Substitutions in a nanobody designed against a DUF4375 domain-containing protein

Target, a DUF4375 domain-containing protein from Pseudomonadota (possibly a single domain of it): MAGLSEDDILRRPLADIERMLPDEHPTAYYLYAARLFQEGRKDDSVFWFYAGQLRYRFYLSANPGLPPDGDPAVMSSLNATIGQTINEYAGGDVQLWSGSIDRALAWDAATDNGFTSKTAHNKQWNEVRTGLSQLRDMITSQADQIRAQRAKAGMPNR

Starting nanobody (VHH): DVQLVESGGGLVQAGGSLRLSCAASGFTSKLYLLYWGRQAPGKGREWVSGIILDFSIIAYASSVKGRFTISRDNAKNTLYLQMNNLKPEDTALYYCARIGFRRANDPRDYWGQGTQVTVSS

Modelled complex:
Amino acid sequence: MAGLSEDDILRRPLADIERMLPDEHPTAYYLYAARLFQEGRKDDSVFWFYAGQLRYRFYLSANPGLPPDGDPAVMSSLNATIGQTINEYAGGDVQLWSGSIDRALAWDAATDNGFTSKTAHNKQWNEVRTGLSQLRDMITSQADQIRAQRAKAGMPNR
Amino acid sequence: DVQLVESGGGLVQAGGSLRLSCAASGFTSKLYLLYWGRQAPGKGREWVSGIILDFSIIAYASSVKGRFTISRDNAKNTLYLQMNNLKPEDTALYYCARIGFRRANDPRDYWGQGTQVTVSS
């Protein structure tokens, strides 16, 4: 019923939105990350993108019977659209990138999930966190390779 | 009556161009999460290009990057896809889509019926 509308996410004070996000469908995190990016708060946008991706993956893992053309397809679309922009920015600073993922994991551990219960779905919760941790570890371990590939492609390294 | 209506498809020779339009009507809120998808015969749906938050975020599938350009006219509530240097592999039913927020007044996702693009070799 009531919750954050598109206009709320785009216009309300940042602290208000951040307080409400833990109770929202994870699509809200993606839109908030896009707002932050547009407003020049790009480092924070990386953090909220990965927090949202983590919680969306948890939601899908906890609900394996969802129609593939519903919320699973929506996450793929958000990852393709917003994720391309976020990751192109984040990849330019590998320490920021891996640090933002680590920050998202810490935030998730410390913050209730009012949309998908960690207690009811503890196995799925641990599995998706492990997946994101593996991504963070891969980014850290391949930092020199990432920087080299970006330089070869003419992309900035900060 | 909420609708997304695609137009601009057709038969075109390889190397040619088409401009697709997606007219949105009946929406009372802004359409911030819009994209083009396509479905070739016998294949699953493929995301092609998306546009977010009044042009600050634009993304393309690798198969179309450099050839396709997405744009939006907020005043006309219309999404466009300019498709250049078309290839036979681009043959598909092209559709536009809007992603809804699950706790908004209208939480539904909407898809248009699509417009056929056929590229002859």
């Amino acid at each position: 019923m009531a919750g954050l509308s598109e206009d709320d996410i785009l216009r309300r004070p940042l602290a208000d939105i951040e307080r409400m996000l833990p109770d929202e469908h994870p699509t809200a995190y993606y839109l908030y990350a896009a707002r932050l990016f547009q407003e020049g708060r790009k480092d924070d946008s990386v953090f909220w993108f990965y927090a949202g991706q983590l919680r969306y993956r948890f939601y899908l893992s906890a609900n394996p019977g969802l129609p593939p053309d519903g919320d699973p397809a929506v996450m793929s679309s958000l990852n393709a659209t917003i994720g391309q922009t976020i990751n192109e920015y984040a990849g330019g600073d590998v320490q920021l990138w891996s640090g933002s993922i680590d920050r998202a994991l810490a935030w998730d551990a410390a913050t209730d999930n009012g949309f998908t219960s960690k207690t009811a779905h503890n196995k799925q919760w641990n599995e998706v966190r492990t997946g994101l941790s593996q991504l963070r570890d891969m980014i850290t371990s391949q930092a020199d390779q990432i920087r080299a590939q970006r330089a070869k492609a003419g992309m900035p390294n900060r | 009556d909420v609708q997304l209506v695609e137009s601009g498809g057709g038969l075109v020779q390889a190397g040619g161009s088409l401009r697709l339009s997606c007219a949105a009507s009946g929406f009372t809120s802004k359409l911030y999460l819009l994209y083009w998808g396509r479905q070739a015969p016998g294949k699953g749906r493929e995301w092609v290009s998306g546009i977010i938050l009044d042009f600050s975020i634009i993304a393309y599938a690798s198969s179309v990057k450099g050839r396709f350009t997405i744009s939006r006219d907020n005043a006309k509530n219309t999404l466009y896809l300019q498709m250049n240097n078309l290839k036979p592999e681009d043959t598909a039913l092209y559709y536009c889509a809007r992603i809804g927020f699950r706790r908004a007044n209208d939480p539904r996702d909407y898809w248009g019926q699509g417009t056929q693009v056929t590229v002859s070799s």

The site was mostly helical. With both chains numbered sequentially, rather than by an antibody scheme, the nanobody's CDR loops covered a nonpolar surface that included target Leu10, Leu31, Ala34, Val74, Leu78 and Ile82. Polar target residues, among them Glu6, Gln38 and Asp71, supplied hydrogen bonds and salt bridges, and the nanobody framework met the stretch from target Ser77 to Glu88. All structures and outcomes described here were computed, and none was tested experimentally. Each mutant was built on and compared with the current lead, initially the starting nanobody.

Ser56Asp replaced a CDR2 serine that lay against target Gln38 and hydrogen-bonded to it. The substitution was predicted to worsen binding. Asp56 made only a backbone hydrogen bond to Gln38, suggesting that a carboxylate, which is costly to strip of water, settled against the glutamine less readily than a neutral side chain.

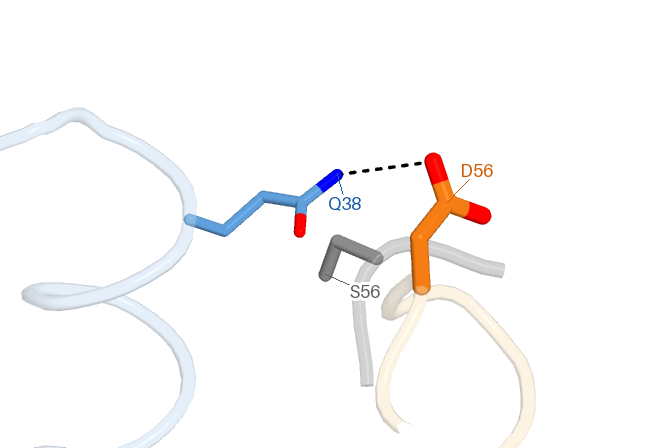
Ser56Asp beside target Gln38, with the old side chain in gray, the new one in orange and the target in blue. Here and below, any dashes link polar atoms that lie close in one sampled model; a bond that most other predictions lack is treated as absent in the text.

In CDR3, Arg102Ser removed an arginine that rested on target His25 and formed a salt bridge with target Asp71. With this substitution made, binding was expected to be poorer. Ser102 had no lasting contact with the target, probably because it lacked both the reach and the charge to pair with Asp71.

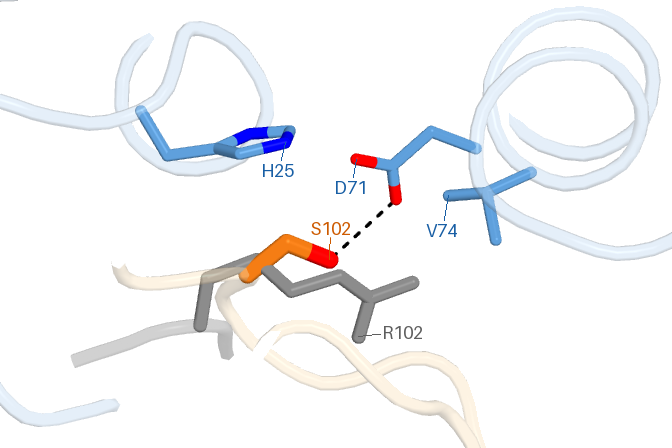
Arg102Ser with target His25, Asp71 and Val74.

Ser56His put an imidazole ring in place of the hydroxyl beside target Gln38. In comparison with the current lead, the mutant showed a loss of predicted affinity. His56 only grazed Gln38, and the hydrogen bond was gone. Elsewhere, binder Leu31 and Ile57 reached target Leu10 and Ile82, respectively, while binder Phe101 exchanged target Glu6 for Leu78. These adjustments apparently did not make up for the looser contact at Gln38.

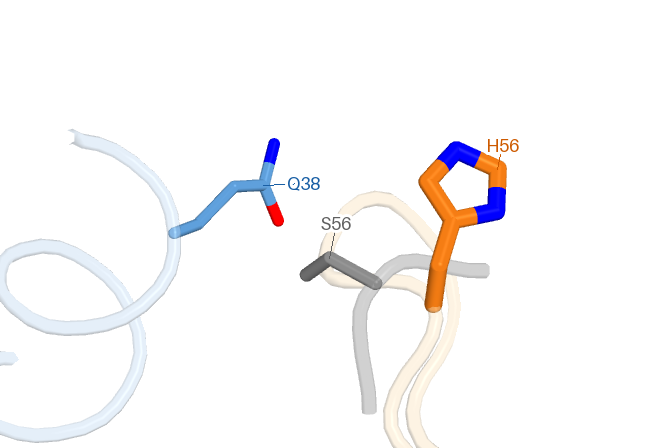
Ser56His with target Gln38.

Leu33Gln and Arg102Gln were made together, replacing a CDR1 leucine in marginal contact with target Leu31 and Leu78 and the arginine that engaged target His25 and Asp71. The double mutant was expected to bind far more weakly than the current lead. It could not be placed reliably on the target. Loss of the salt bridge and a polar amide near nonpolar target residues were both plausible causes, but their shares could not be separated.

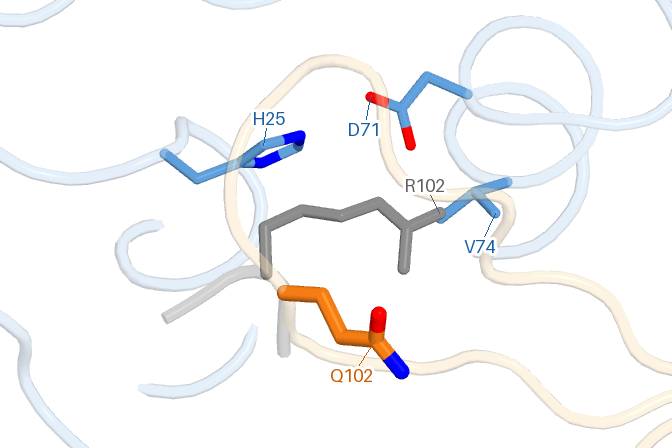
Arg102Gln with target His25, Asp71 and Val74.

Gly50Glu added a long acidic side chain in CDR2, where glycine had just brushed target Thr81. It worsened predicted binding greatly, and no dependable model of the complex emerged. There may have been too little room at this position for a bulky, charged group.

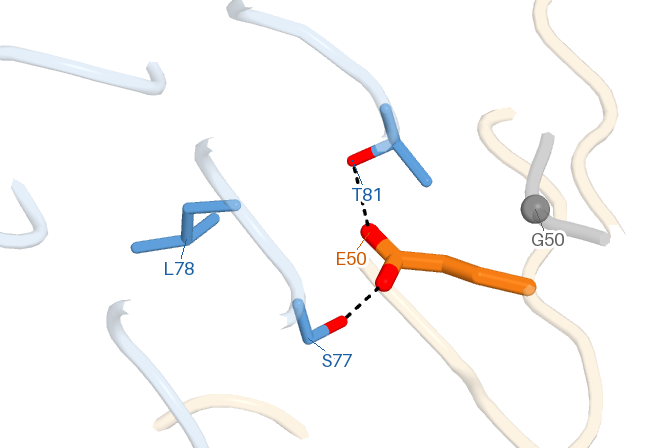
Gly50Glu with target Ser77, Leu78 and Thr81.

Tyr35Arg and Ile57Arg jointly replaced a tyrosine lying against target Ser77 and an isoleucine covering target Ala34, Thr81 and Thr85. With both arginines present, binding was predicted to be much poorer. The binding orientation was uncertain. Two positive charges probably suited this uncharged surface badly, although neither substitution was tested alone.

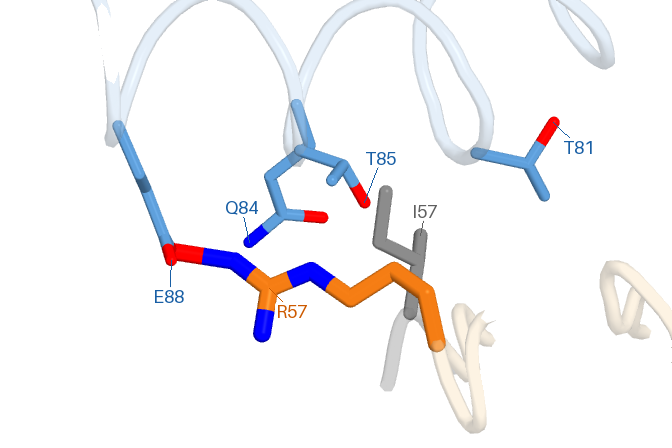
Ile57Arg with target Thr81, Gln84, Thr85 and Glu88, the previous binder superimposed on the new pose.

Leu53Thr shortened a CDR2 side chain that touched target Leu10, Leu31 and Ala34. Relative to the current lead, computed affinity fell. The mutant's placement was too uncertain for contacts to be assigned. Threonine branches close to the backbone and may have disturbed the loop.

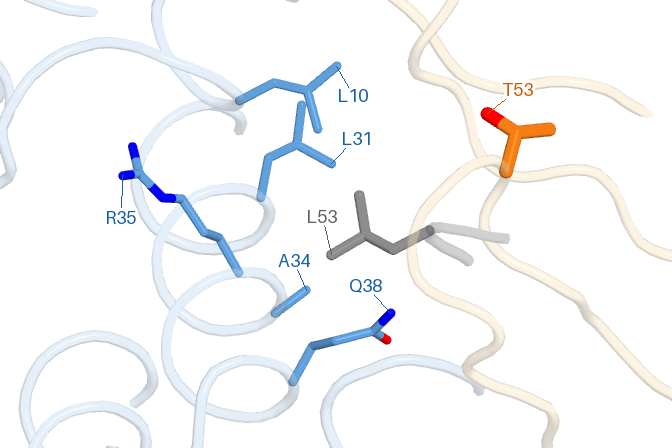
Leu53Thr with target Leu10, Leu31, Ala34, Arg35 and Gln38.

Leu53Asp exchanged the same leucine, on the same nonpolar patch, for an acid. This mutant was expected to bind about as tightly as the current lead, and it was not retained. Asp53 made no persistent target contact, but binder Lys30 gained a backbone hydrogen bond to target Glu6, and binder Ile57 and Arg103 met target Ile82 and Leu4, respectively. These contacts may have compensated, so lost leucine packing alone seemed insufficient to explain the threonine result.

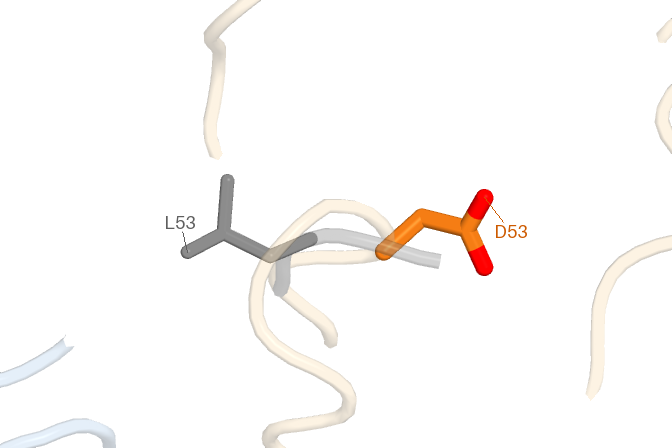
Leu53Asp, the previous binder superimposed on the new pose, with no target residue near enough to draw.

Ser56Tyr was combined with Phe101Tyr, altering the partner of target Gln38 and a CDR3 ring set among target Glu6, Thr27, Ala28 and Leu31. The pair left predicted binding about the same and was set aside. Tyr56 still lay against Gln38, though without the hydrogen bond. Tyr101 hydrogen-bonded to the backbone of target Leu4 and touched target Leu4, Ser5, Glu6, Ile9, Ala28 and Leu31, while binder Lys30 engaged target Glu6, Asp7 and Leu10. Both substitutions may have been neutral, or their effects may have cancelled.

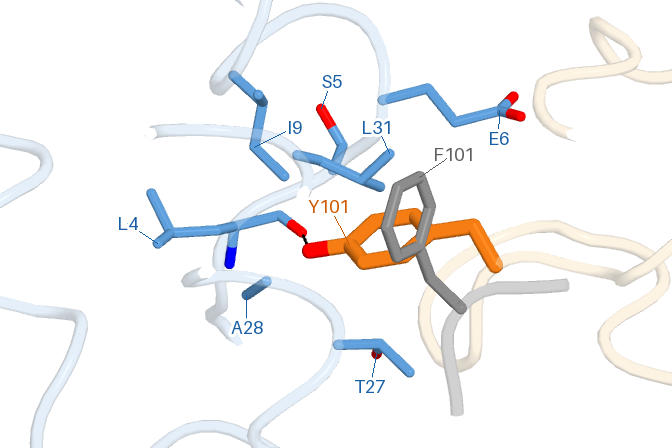
Phe101Tyr with target Leu4, Ser5, Glu6, Ile9, Thr27, Ala28 and Leu31.

Asp109His changed a CDR3 aspartate that had only a glancing contact with target Val74. With histidine there, binding was predicted to be far better, and the mutant became the current lead. His109 hydrogen-bonded to the backbone of target Asp69 and rested against target Ala73 and Val74, and binder Trp111 also reached Asp69. Binder Arg108 took over the salt bridge to target Asp71 from Arg102, which left target His25 as well. Removing a negative charge near two target aspartates probably eased repulsion, while the ring offered both a packing surface and a hydrogen-bond donor.

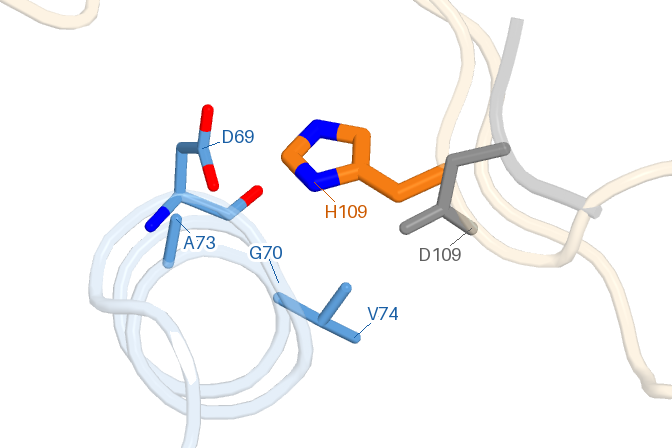
Asp109His with target Asp69, Gly70, Ala73 and Val74.

Tyr32Arg and Asp54Ser were added together on the His109 background. Binder Tyr32 had lain against target Glu6, Asp7 and Leu10 and hydrogen-bonded to Asp7, whereas binder Asp54 had scarcely reached target Gln38. In comparison with the current lead, the mutant showed a gain in predicted affinity, and both substitutions were carried forward. Arg32 held no stable target contact, and Ser54 made a backbone hydrogen bond to Gln38. Binder Lys30 gained packing and a backbone hydrogen bond with Glu6, plus a salt bridge with Asp7. However, binder Tyr35 left target Ser77, binder Trp47 lost a hydrogen bond to target Thr81, and binder Arg98 lost its salt bridge with Glu6. A more positive binder may have suited the acidic Glu6 and Asp7, but neither substitution could be credited alone.

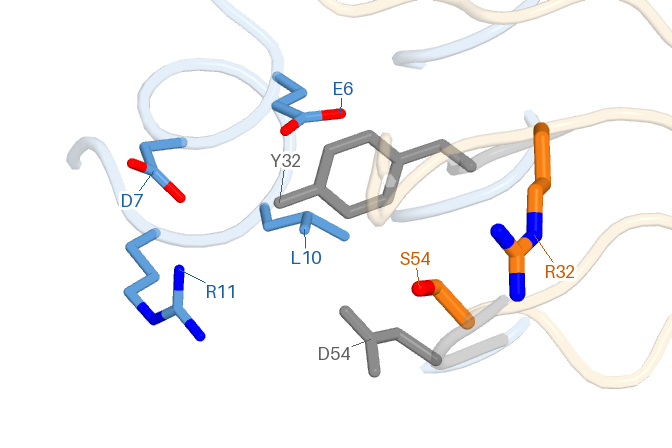
Tyr32Arg and Asp54Ser with target Glu6, Asp7, Leu10 and Arg11.

Phe55Arg replaced a CDR2 ring seated among target Leu10, Ala34, Arg35 and Gln38. The substitution sharply worsened modelled binding. Arg55 found no steady partner, and binder Arg32 engaged target Glu6, Asp7 and Leu10 as Lys30 lost its hold on the two acids. The likely cost was the loss of aromatic packing, perhaps compounded by repulsion from target Arg35.

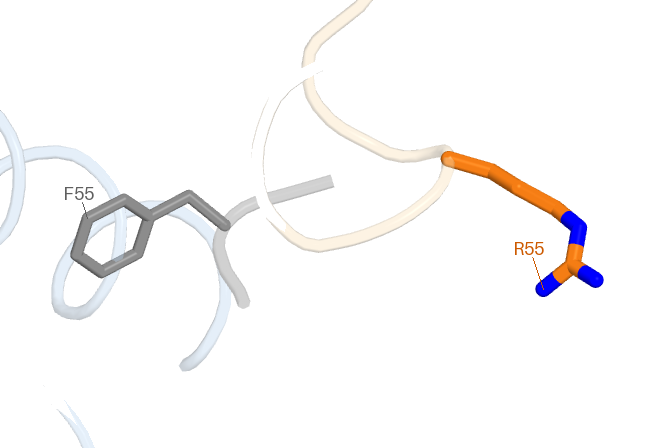
Phe55Arg, the previous binder superimposed on the new pose, with no target residue near enough to draw.

Arg103Tyr altered a CDR3 residue that hydrogen-bonded to the backbone of target Gly3. With tyrosine in its place, binding was expected to be comparable, and the current lead was kept. Tyr103 lay against target Ala2 and Ser5, while binder Asn105 picked up a hydrogen bond to the Gly3 backbone. The loop seemed to have equivalent ways of holding this end of the target chain.

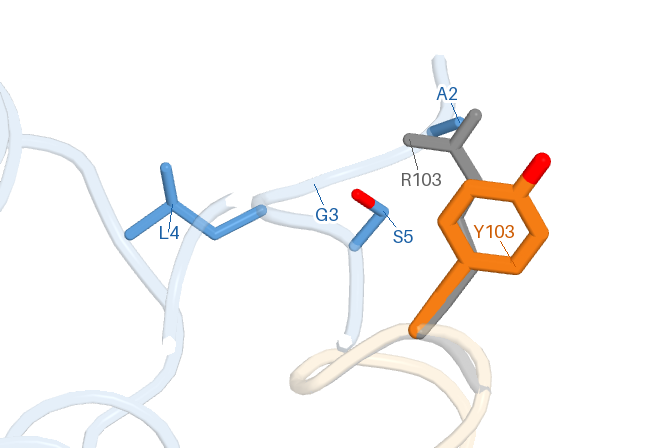
Arg103Tyr with target Ala2, Gly3, Leu4 and Ser5.

Ser54Pro replaced the recently introduced serine, which had a backbone hydrogen bond to target Gln38. The mutant was expected to bind more tightly than the current lead and took its place. Pro54 gave up that bond and settled against target Leu10. Binder Ile52 and Ile57 lost contact with target Thr81, as did binder Phe101 with target Leu78. Proline may have helped by adding nonpolar contact and stiffening the loop beside binder Phe55, although the contacts alone did not account for the gain.

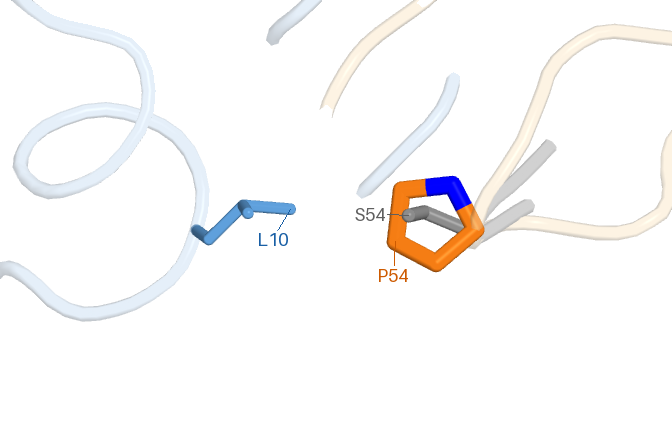
Ser54Pro with target Leu10.

On the Pro54 background, Ile51Phe enlarged a CDR2 residue that only skimmed target Thr81. It left predicted binding essentially unchanged and was not kept. Phe51 was just as peripheral, which probably explained the tolerance. A new backbone hydrogen bond from binder Ser56 to target Gln38, and added packing by binder Ile57 and Phe101 against target Ile82 and Leu78, brought no evident benefit.

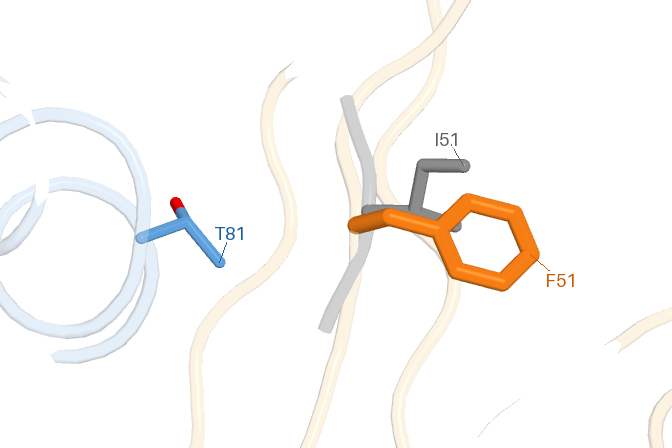
Ile51Phe with target Thr81.

Ile57Leu moved the branch point of a side chain that touched target Ala34 and Thr85. With this change, predicted binding was comparable, so isoleucine was retained. Leu57 preserved both contacts and also reached target Phe37, suggesting that either aliphatic shape could cover the patch.

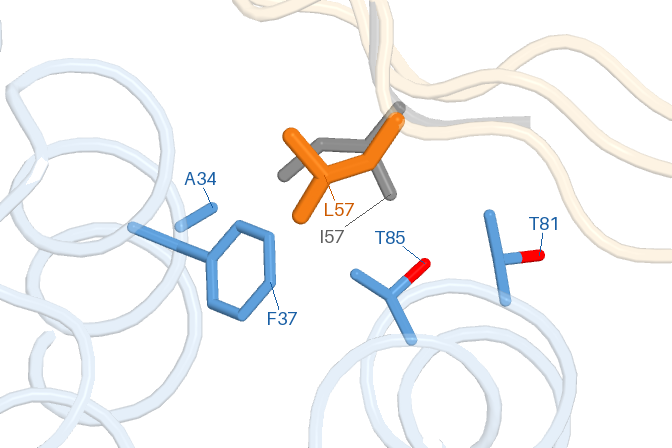
Ile57Leu with target Ala34, Phe37, Thr81 and Thr85.

Phe55Trp and Ala104Met enlarged two binder residues at once. Phe55 had contacted target Leu10, Ala34, Arg35 and Gln38, while Ala104 had touched target Ala28 and shared a backbone-to-backbone hydrogen bond with target Leu4. Compared with the current lead, the mutant showed a large loss of computed affinity. Trp55 kept the same neighbors, and Met104 lay against target Leu4 and Ser5 without the backbone bond or the Ala28 contact. In CDR1, Lys30 traded its Glu6 contacts and its salt bridge for a backbone hydrogen bond to target Asp7, and Ser29 met both acids. Methionine may have pushed CDR3 out of its close fit, but a penalty from the larger ring could not be excluded.

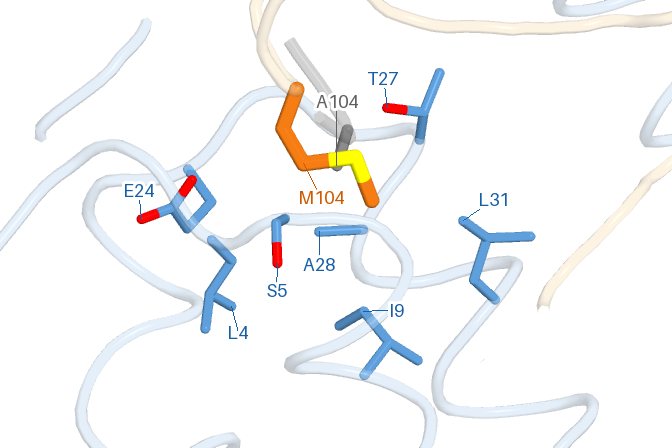
Ala104Met with target Leu4, Ser5, Ile9, Glu24, Thr27, Ala28 and Leu31.

Ile51Leu made a conservative change at the position bordering target Thr81. The mutant was expected to bind about as tightly as the current lead and was not adopted. Leu51 remained marginal, and binder Ser56 again gained a backbone hydrogen bond to target Gln38. As with phenylalanine, the side chain seemed to contribute little to the interface.

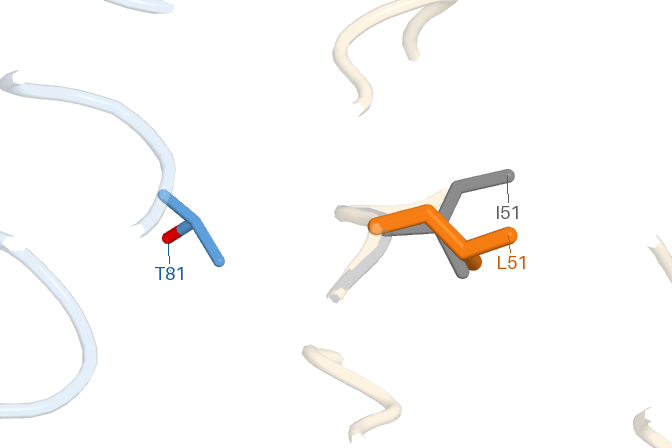
Ile51Leu with target Thr81.

The best design overall was the lead obtained with Ser54Pro. It differed from the start by Tyr32Arg, Asp54Pro and Asp109His, had a confidently modelled interface, and was predicted to bind far better than the starting nanobody.

Final nanobody: DVQLVESGGGLVQAGGSLRLSCAASGFTSKLRLLYWGRQAPGKGREWVSGIILPFSIIAYASSVKGRFTISRDNAKNTLYLQMNNLKPEDTALYYCARIGFRRANDPRHYWGQGTQVTVSS

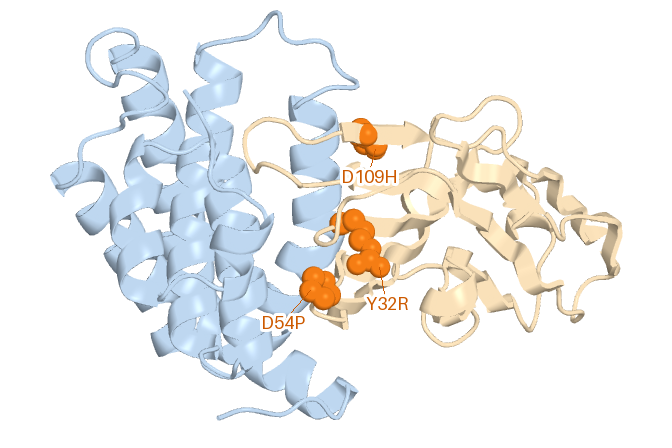
The whole final complex, with the target in pale blue, the binder in pale orange and the side chains that differ from the start as orange spheres.

Taken together, the predictions favored a binder that covered the target's nonpolar surface while accommodating its acidic residues. The clearest single gain came from histidine rather than aspartate at binder position 109, near target Asp69, Ala73 and Val74. In CDR2, they favored proline at 54 and phenylalanine at 55 against target Leu10, a small neutral serine at 56, and isoleucine or leucine at 57. Arginine at 32 was favored only as part of a pair, alongside contacts from binder Lys30 to target Glu6 and Asp7. The final interface also rested on an aromatic ring at binder position 101, on hydrogen bonds from Arg102 through Asn105 to the target's N-terminal backbone, and on framework residues Trp47, Tyr60 and Lys65, which were never varied.

Binder positions 51 and 103 tolerated the substitutions tried, and position 53 accepted aspartate but not threonine. The predictions disfavored glutamate in place of Gly50, arginine at 55, aspartate or histidine at 56 and, in the starting background, serine at 102. They also argued against three combinations, namely glutamines at 33 and 102, arginines at 35 and 57, and added bulk at both 55 and 104.